# Substitutions in a minibinder against kinetoplastid membrane protein 11

The starting design is a 63-residue minibinder with three helices, and modelling cannot place it reliably on its target, kinetoplastid membrane protein 11. All structures and binding effects here are computed, not measured.

Target sequence: MATTYEEFAAKLDRLDAEFAKKMEEQNKRFFADKPDEATLSPEMKEHYEKFEKMIQEHTDKFNKKMREHSEHFKAKFAELLEQQKNAQFPGK

Starting design: KFEELARSDNPAERAFAREYLRVEDAHDRILERRGRIGDAAREAFRQPRKVSPELGAEFESFQ

Co-folded model of the target and the binder:
């Protein structure tokens, strides 16, 4: 009944993929009806481009943080499995 | 998902499940706030009269 490293890692990878998908769908919504450039002043065009850049930068930063956190969790889970193994079968 | 681990006989597995569910909640909150700001910005670009300084400040907080 104990969860294996591979089972834990797969569940974590699936959760991360689900979040990444939700974020990409959200990004698509933000840009689905991009304003016609002819209807925007130069100032508003610049603001829109800044908004696009900020969203993309947040997406990249969040994805990086999520990958780092997931690797940390996997490492800690592997450490706990090793501790359990040693507690049951010392000297293995 | 992790709900199964939260019911594990193993206390370490339960602790991991609780911590990850907490992280999952934090991710959902980030998506909610990001969504509100993005939707408000889209509406402001369609109807410029509704753009406010508060919207700009909220965007800067995500950097």
């Amino acid at each position: 009944m104990a969860t294996t490293y591979e089972e834990f890692a797969a569940k974590l990878d699936r959760l991360d993929a689900e979040f990444a998908k939700k974020m990409e769908e959200q990004n698509k919504r933000f840009f689905a009806d991009k304003p016609d450039e002819a209807t925007l002043s130069p100032e508003m065009k610049e603001h829109y481009e800044k908004f696009e850049k900020m969203i993309q930068e947040h997406t990249d930063k969040f994805n990086k943080k999520m990958r780092e956190h997931s690797e940390h969790f996997k490492a800690k889970f592997a450490e706990l499995l090793e501790q359990q193994k040693n507690a049951q079968f010392p000297g293995k | 998902k992790f709900e199964e681990l939260a019911r594990s006989d193993n206390p370490a597995e339960r602790a991991f499940a609780r911590e990850y569910l907490r992280v999952e909640d934090a991710h959902d909150r980030i998506l909610e706030r990001r969504g509100r700001i993005g939707d408000a910005a889209r509406e402001a670009f369609r109807q410029p009269r509704k753009v406010s300084p508060e919207l700009g400040a909220e965007f800067e907080s995500f950097q």

Each mutant is made from, and compared with, the working design: the best so far, initially the starting design. Substitutions are always in the binder.

## Phenylalanine in place of Arg34

Does phenylalanine in place of Arg34 weaken predicted binding?

Result: Yes. This second-helix position trades a positive charge for an aromatic ring, but neither version sits reliably on the target, so contacts cannot explain the loss.

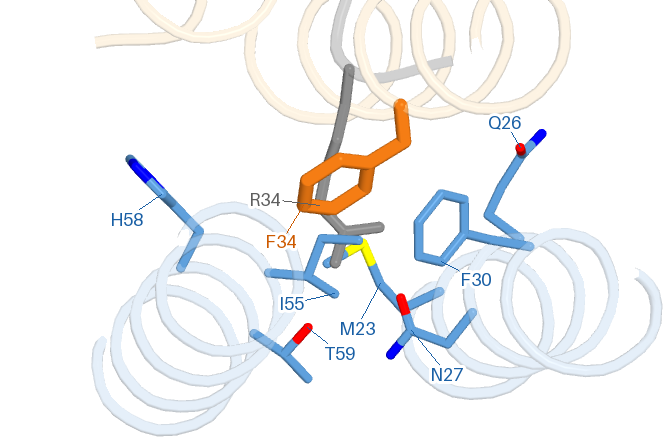
Phenylalanine (orange) in place of Arg34 (gray), with target residues in blue, including Gln26, Asn27 and His58. Throughout, dashed lines are the polar contacts of just the one model drawn; the text counts only contacts that most of the models share.

## Tryptophan in place of Tyr20, lysine in place of Gly38

True or false: tryptophan in place of Tyr20 with lysine in place of Gly38 is predicted to favor binding.

Result: False; the pair is predicted to disfavor it. Both add bulk to the second helix, but the binder's placement stays uncertain and neither can be blamed alone.

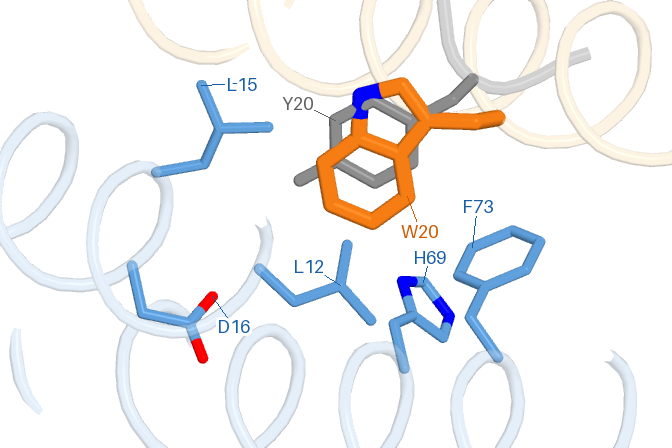
Tryptophan in place of Tyr20, with target Leu12, Leu15 and Phe73.

## Aspartate in place of Glu60

Identify the impact of aspartate in place of Glu60 on predicted binding.

Result: Predicted strength is about the same. The shorter side chain keeps the negative charge on the third helix and makes no consistent target contact. It is not adopted.

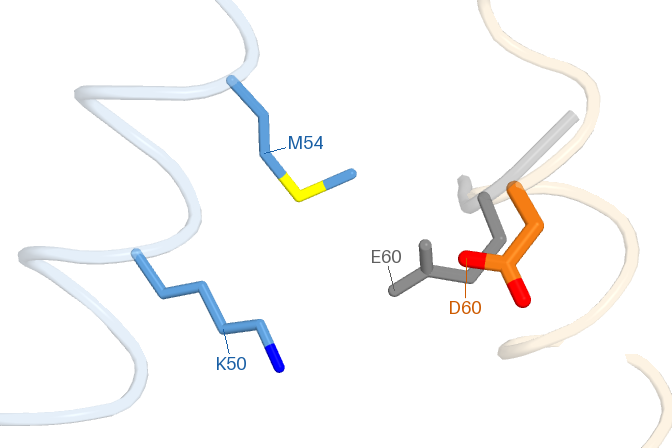
Aspartate in place of Glu60, with target Lys50 and Met54.

## Alanine in place of Asp28, leucine in place of Arg34

What's the verdict on alanine in place of Asp28 with leucine in place of Arg34?

Result: Unfavorable: weaker predicted binding. Two charged residues of the second helix become nonpolar, with no dependable binding arrangement to show why that hurts.

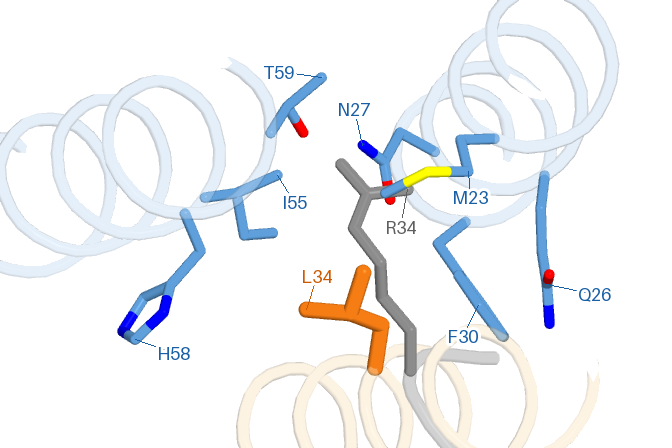
Leucine in place of Arg34, with target Met23, Gln26 and His58.

## Phenylalanine in place of both Glu19 and Arg42

Does phenylalanine in place of both Glu19 and Arg42 weaken modelled binding?

Result: Yes. Two more rings on the second helix still leave the binder's position unresolved, and the loss unexplained. The starting design remains the working design.

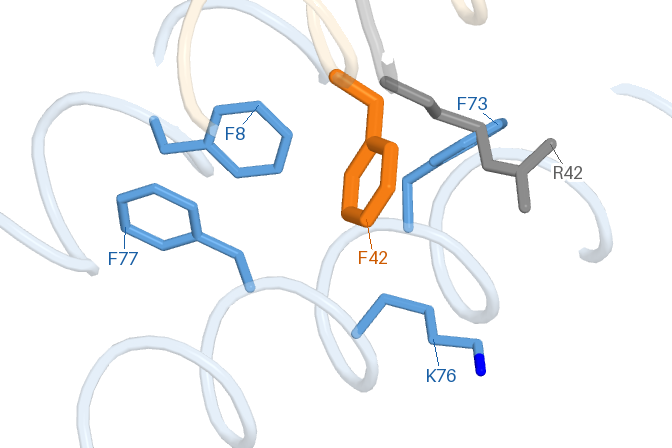
Phenylalanine in place of Arg42, the old binder overlaid on the new pose, with target Phe8, Phe73, Lys76 and Phe77.

## Phenylalanine in place of Lys1, leucine in place of Gly38

True or false: phenylalanine in place of Lys1 with leucine in place of Gly38 is expected to favor binding.

Result: True, by a large margin, and this becomes the working design. The previously unplaced binder now has a defined position. Phe1, at its tip, rests against target Phe8 and Lys11, while Leu38 on the second helix meets target Gln26, Phe51 and Ile55. Both plausibly bury nonpolar surface, and leucine also suits a helix better than glycine, but their contributions cannot be separated.

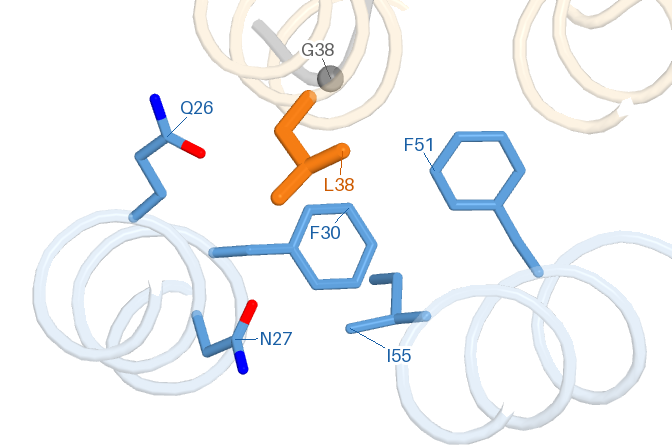
Leucine in place of Gly38, with target Gln26, Phe51 and Ile55.

## Isoleucine in place of His27

Identify the impact of isoleucine in place of His27 on computed binding.

Result: Computed strength decreases. His27, midway along the second helix, lies against target Phe19, Phe62 and Met66 and hydrogen-bonds to target His69. Isoleucine keeps the packing but cannot make that bond, a likely reason for the loss. Binder Ile30 also leaves target Phe62, though binder Glu13 reaches target Leu80.

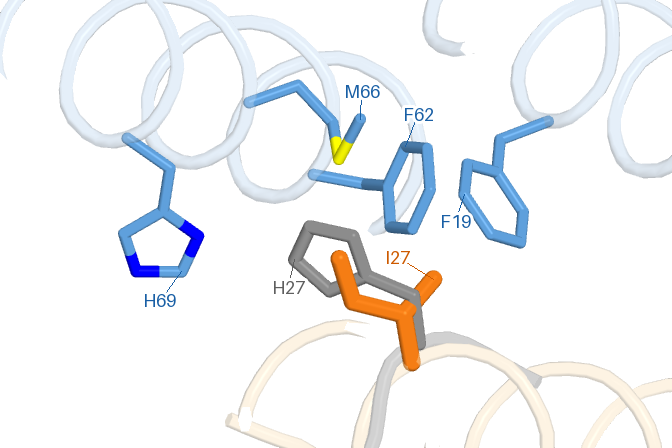
Isoleucine in place of His27, with target Phe19, Phe62, Met66 and His69.

## Leucine in place of Phe62

What's the verdict on leucine in place of the binder's Phe62?

Result: Favorable: stronger predicted binding, so leucine is carried forward. Both residues contact target His58 from the binder's tail, but leucine adds a backbone hydrogen bond with target Lys61. The smaller side chain may let the main chain settle closer.

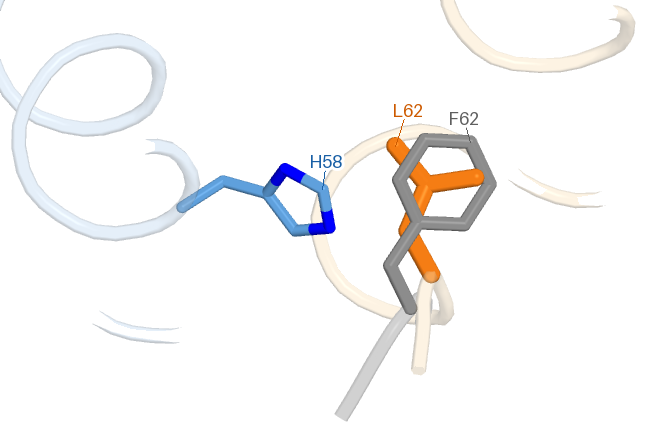
Leucine in place of binder Phe62, with target His58.

## Glutamine in place of Val23

Does glutamine in place of Val23 weaken predicted binding?

Result: No, it is essentially unchanged, and valine stays. Both touch target His69 and Phe73 from the second helix. Glutamine adds a hydrogen bond to that histidine, and binder Leu55 reaches target Phe51. The cost of stripping water from an amide may cancel these gains.

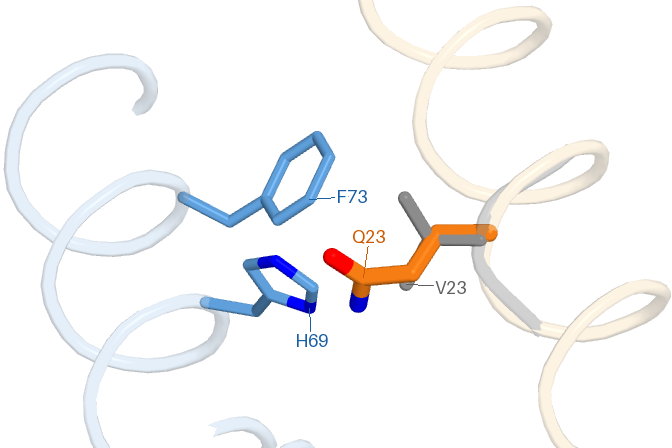
Glutamine in place of Val23, with target His69 and Phe73.

## Phenylalanine in place of Arg34, in the current working design

True or false: phenylalanine in place of Arg34 is now predicted to favor binding.

Result: False; predicted binding is far weaker. Arginine lies against target Met23 and hydrogen-bonds to target Gln26, Asn27, His58 and Thr59. The ring touches target Ile55 and His58 but cannot replace that polar network, which probably anchors the helix. Binder Arg42, Phe45 and Phe59 also lose their respective contacts with target Arg29, Phe30 and Ile55.

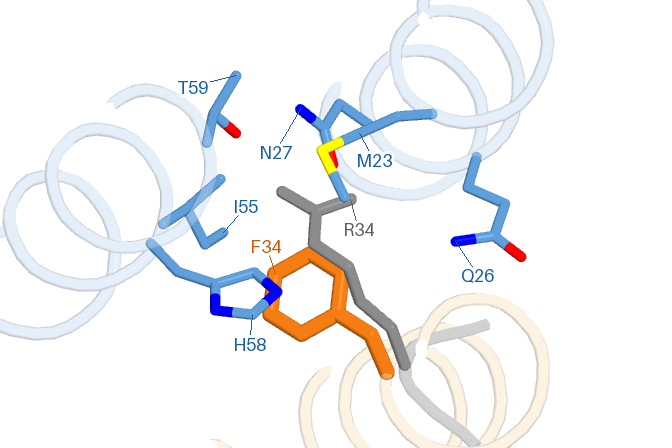
Phenylalanine in place of Arg34, with target Gln26, Asn27, His58 and Thr59.

## Valine in place of Ala12

Identify the impact of valine in place of Ala12 on modelled binding.

Result: Modelled strength decreases. Alanine, early in the second helix, only grazes target Leu80 and Gln83, whereas valine sits against that leucine. The contacts do not explain the loss; valine's poorer fit to helices might.

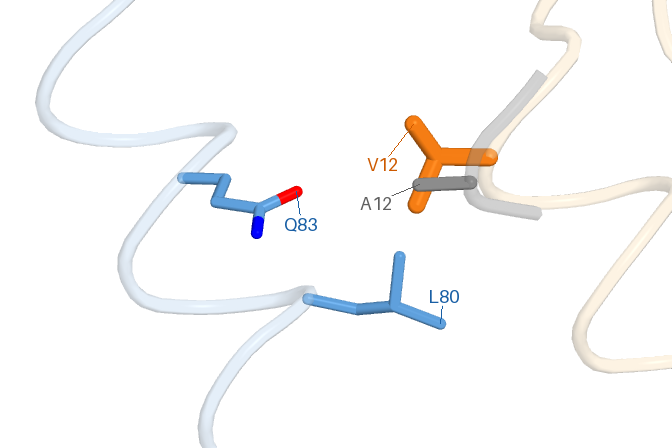
Valine in place of Ala12, with target Leu80 and Gln83.

## Isoleucine in place of Phe16, serine in place of Leu62

What's the verdict on isoleucine in place of Phe16 with serine in place of Leu62?

Result: Unfavorable: weaker predicted binding. Phe16, on the second helix, nestles among target Phe8, Phe73, Lys76, Phe77 and Leu80; isoleucine misses Phe73. In the tail, serine gives up leucine's hold on target His58 and Lys61. Either loss could be responsible, and a new salt bridge from binder Glu19 to target Lys76 does not compensate.

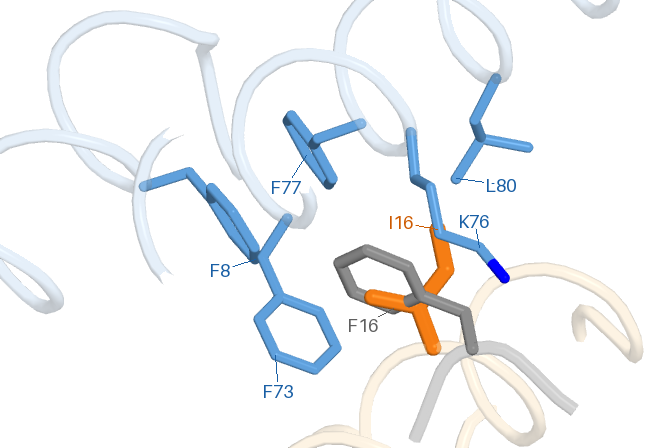
Isoleucine in place of Phe16, with target Phe8, Phe73 and Phe77.

## Tryptophan in place of Phe2

Does tryptophan in place of Phe2 weaken computed binding?

Result: Yes. Either ring on the first helix meets target Phe8 and Leu12, so the contacts offer no clear cause. The larger ring finds no additional partner and may fit less comfortably.

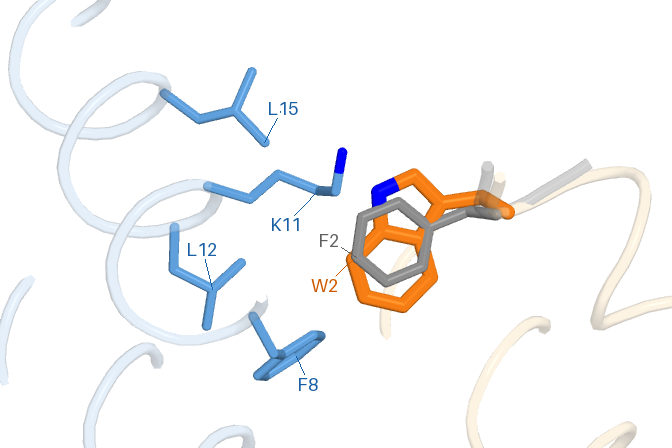
Tryptophan in place of Phe2, with target Phe8 and Leu12.

## Phenylalanine in place of Tyr20

True or false: phenylalanine in place of Tyr20 is expected to favor binding.

Result: False; predicted binding is about the same, and tyrosine stays. Both rings contact target Leu12 and Phe73 from the second helix, and phenylalanine adds target Leu15. The hydroxyl appears dispensable on this nonpolar patch.

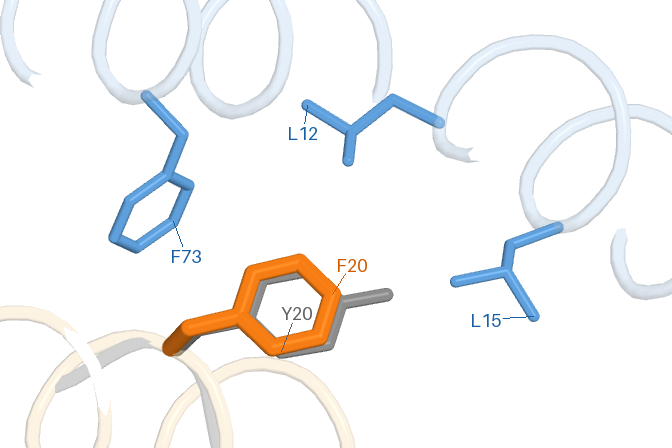
Phenylalanine in place of Tyr20, with target Leu12, Leu15 and Phe73.

## Leucine in place of Val23

Identify the impact of leucine in place of Val23 on predicted binding.

Result: Predicted strength decreases. Leucine keeps valine's contacts with target His69 and Phe73, but hydrogen bonds vanish between binder Glu19 and target His72, and between binder His27 and target His69. Since the longer glutamine is tolerated, leucine's branched shape, more than its length, may disturb its neighbors.

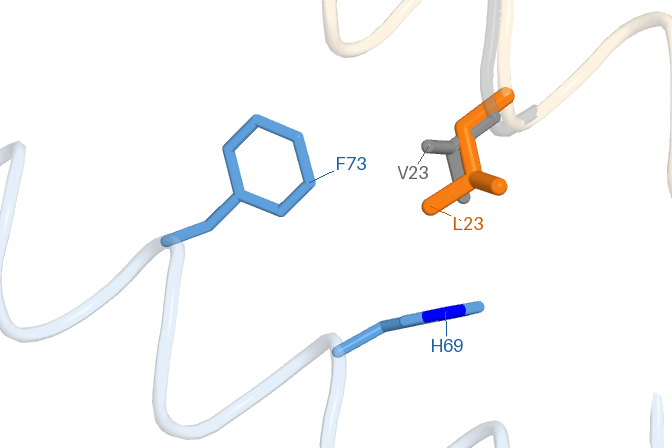
Leucine in place of Val23, with target His69 and Phe73.

## Tyrosine in place of both Ala12 and Leu38

What's the verdict on tyrosine in place of both Ala12 and Leu38?

Result: Very unfavorable: far weaker predicted binding. Beforehand, Ala12 skims target Leu80 and Gln83, and Leu38 fits among target Gln26, Phe30, Phe51 and Ile55. Afterward, the binder cannot be placed reliably. Crowding by either ring is plausible.

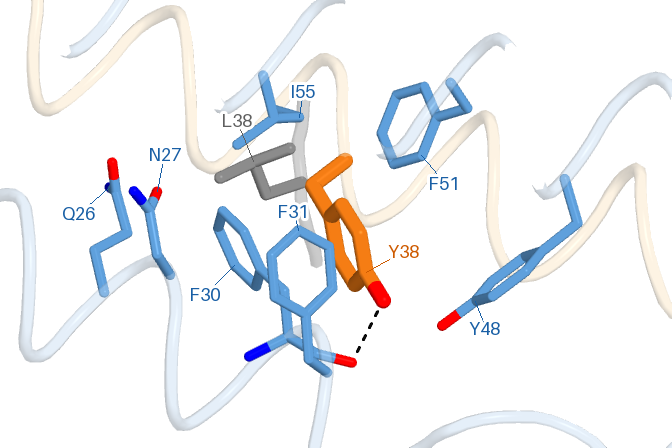
Tyrosine in place of Leu38, with target Gln26, Phe30, Phe51 and Ile55.

## Phenylalanine in place of Leu38

Does phenylalanine in place of Leu38 weaken modelled binding?

Result: Yes. The ring keeps leucine's partners, but binder Glu24 and Asp28 lose target Phe19, and binder Leu31 loses target Phe62. Other contacts form, suggesting that the extra bulk shifts the second helix into a poorer fit.

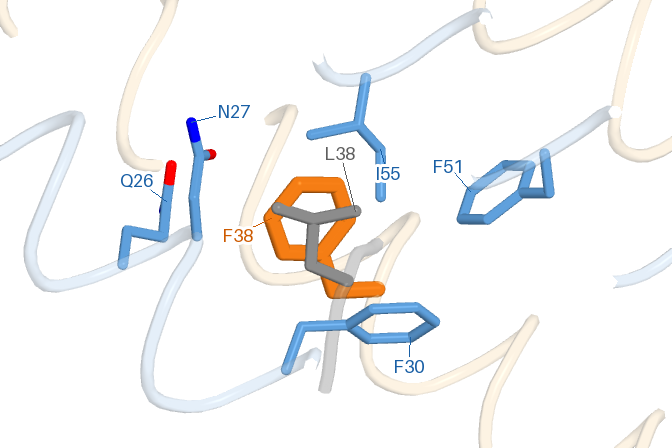
Phenylalanine in place of Leu38, with target Gln26, Phe30, Phe51 and Ile55.

## Glycine in place of Pro48

True or false: glycine in place of Pro48 is predicted to favor binding.

Result: True, and glycine is carried forward. Proline, in the loop after the second helix, has no lasting target contact, and glycine only brushes target Met44. Elsewhere, binder His27, Leu31 and Lys50 gain contacts with target Met66, Lys22 and His47 respectively, while others lapse, including binder Leu38 with target Phe51. A more flexible loop may let the interface settle better.

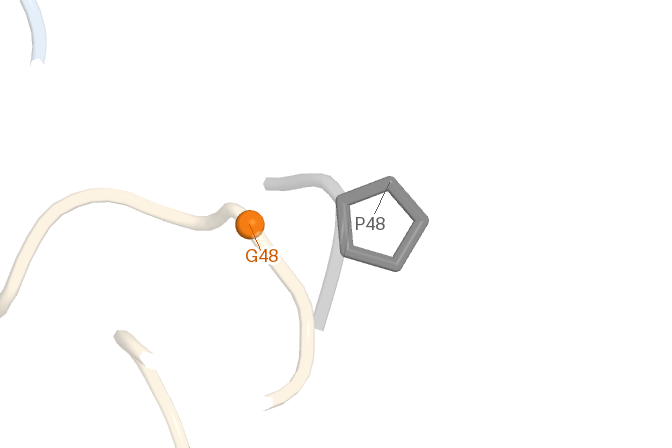
Glycine in place of Pro48, with no target residue near enough to draw.

## Alanine in place of Asn10, valine in place of Ile30

Identify the impact of alanine in place of Asn10 with valine in place of Ile30 on computed binding.

Result: Computed strength is essentially unaffected, and neither is kept. Loop position 10 has no regular target partner either way. On the second helix, valine preserves isoleucine's contact with target Phe62, although binder His27 loses target Met66.

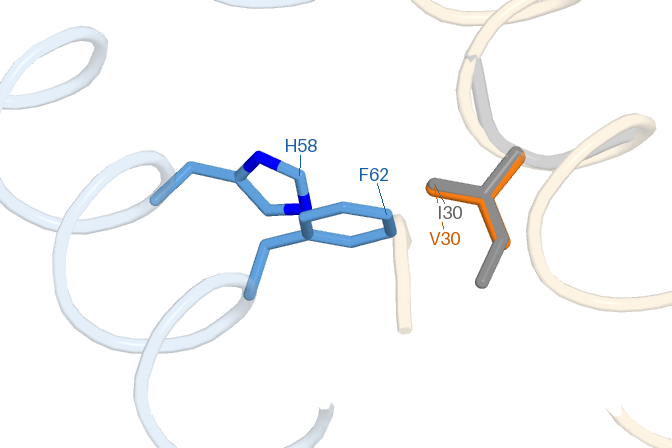
Valine in place of Ile30, with target His58 and Phe62.

## What this target wants from a binder

The best design has phenylalanine in place of Lys1, leucine in place of Gly38, glycine in place of Pro48 and leucine in place of Phe62. It is predicted to bind far better than the starting design.

Final sequence: FFEELARSDNPAERAFAREYLRVEDAHDRILERRGRILDAAREAFRQGRKVSPELGAEFESLQ

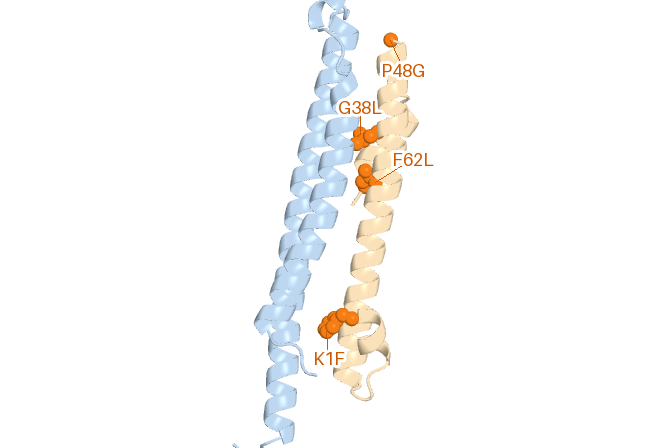
The final complex, target pale blue and binder pale orange, with side chains that differ from the start as orange spheres.

The predictions favor a long binder helix with nonpolar contacts toward both ends and hydrogen bonds between them. At one end, binder rings Phe1, Phe2, Phe16 and Tyr20 cover the patch around target Phe8, Leu12 and Phe73, with phenylalanine serving equally at position 20. At the other, binder Leu38, Phe45 and Phe59 cover target Phe30, Phe51 and Ile55.

Between them, the predictions favor side chains that both pack and hydrogen-bond: binder His27 and especially Arg34. They also favor a compact Ala12, valine or glutamine at binder position 23, a flexible Gly48 and leucine at 62. Salt bridges from binder Asp28, Asp39, Arg42 and Lys50 complete the modelled interface, though none is tested alone.

The predictions argue against trading the polar anchors for purely nonpolar side chains, and against extra nonpolar bulk at binder positions 2, 12 and 23 or an aromatic ring at 38.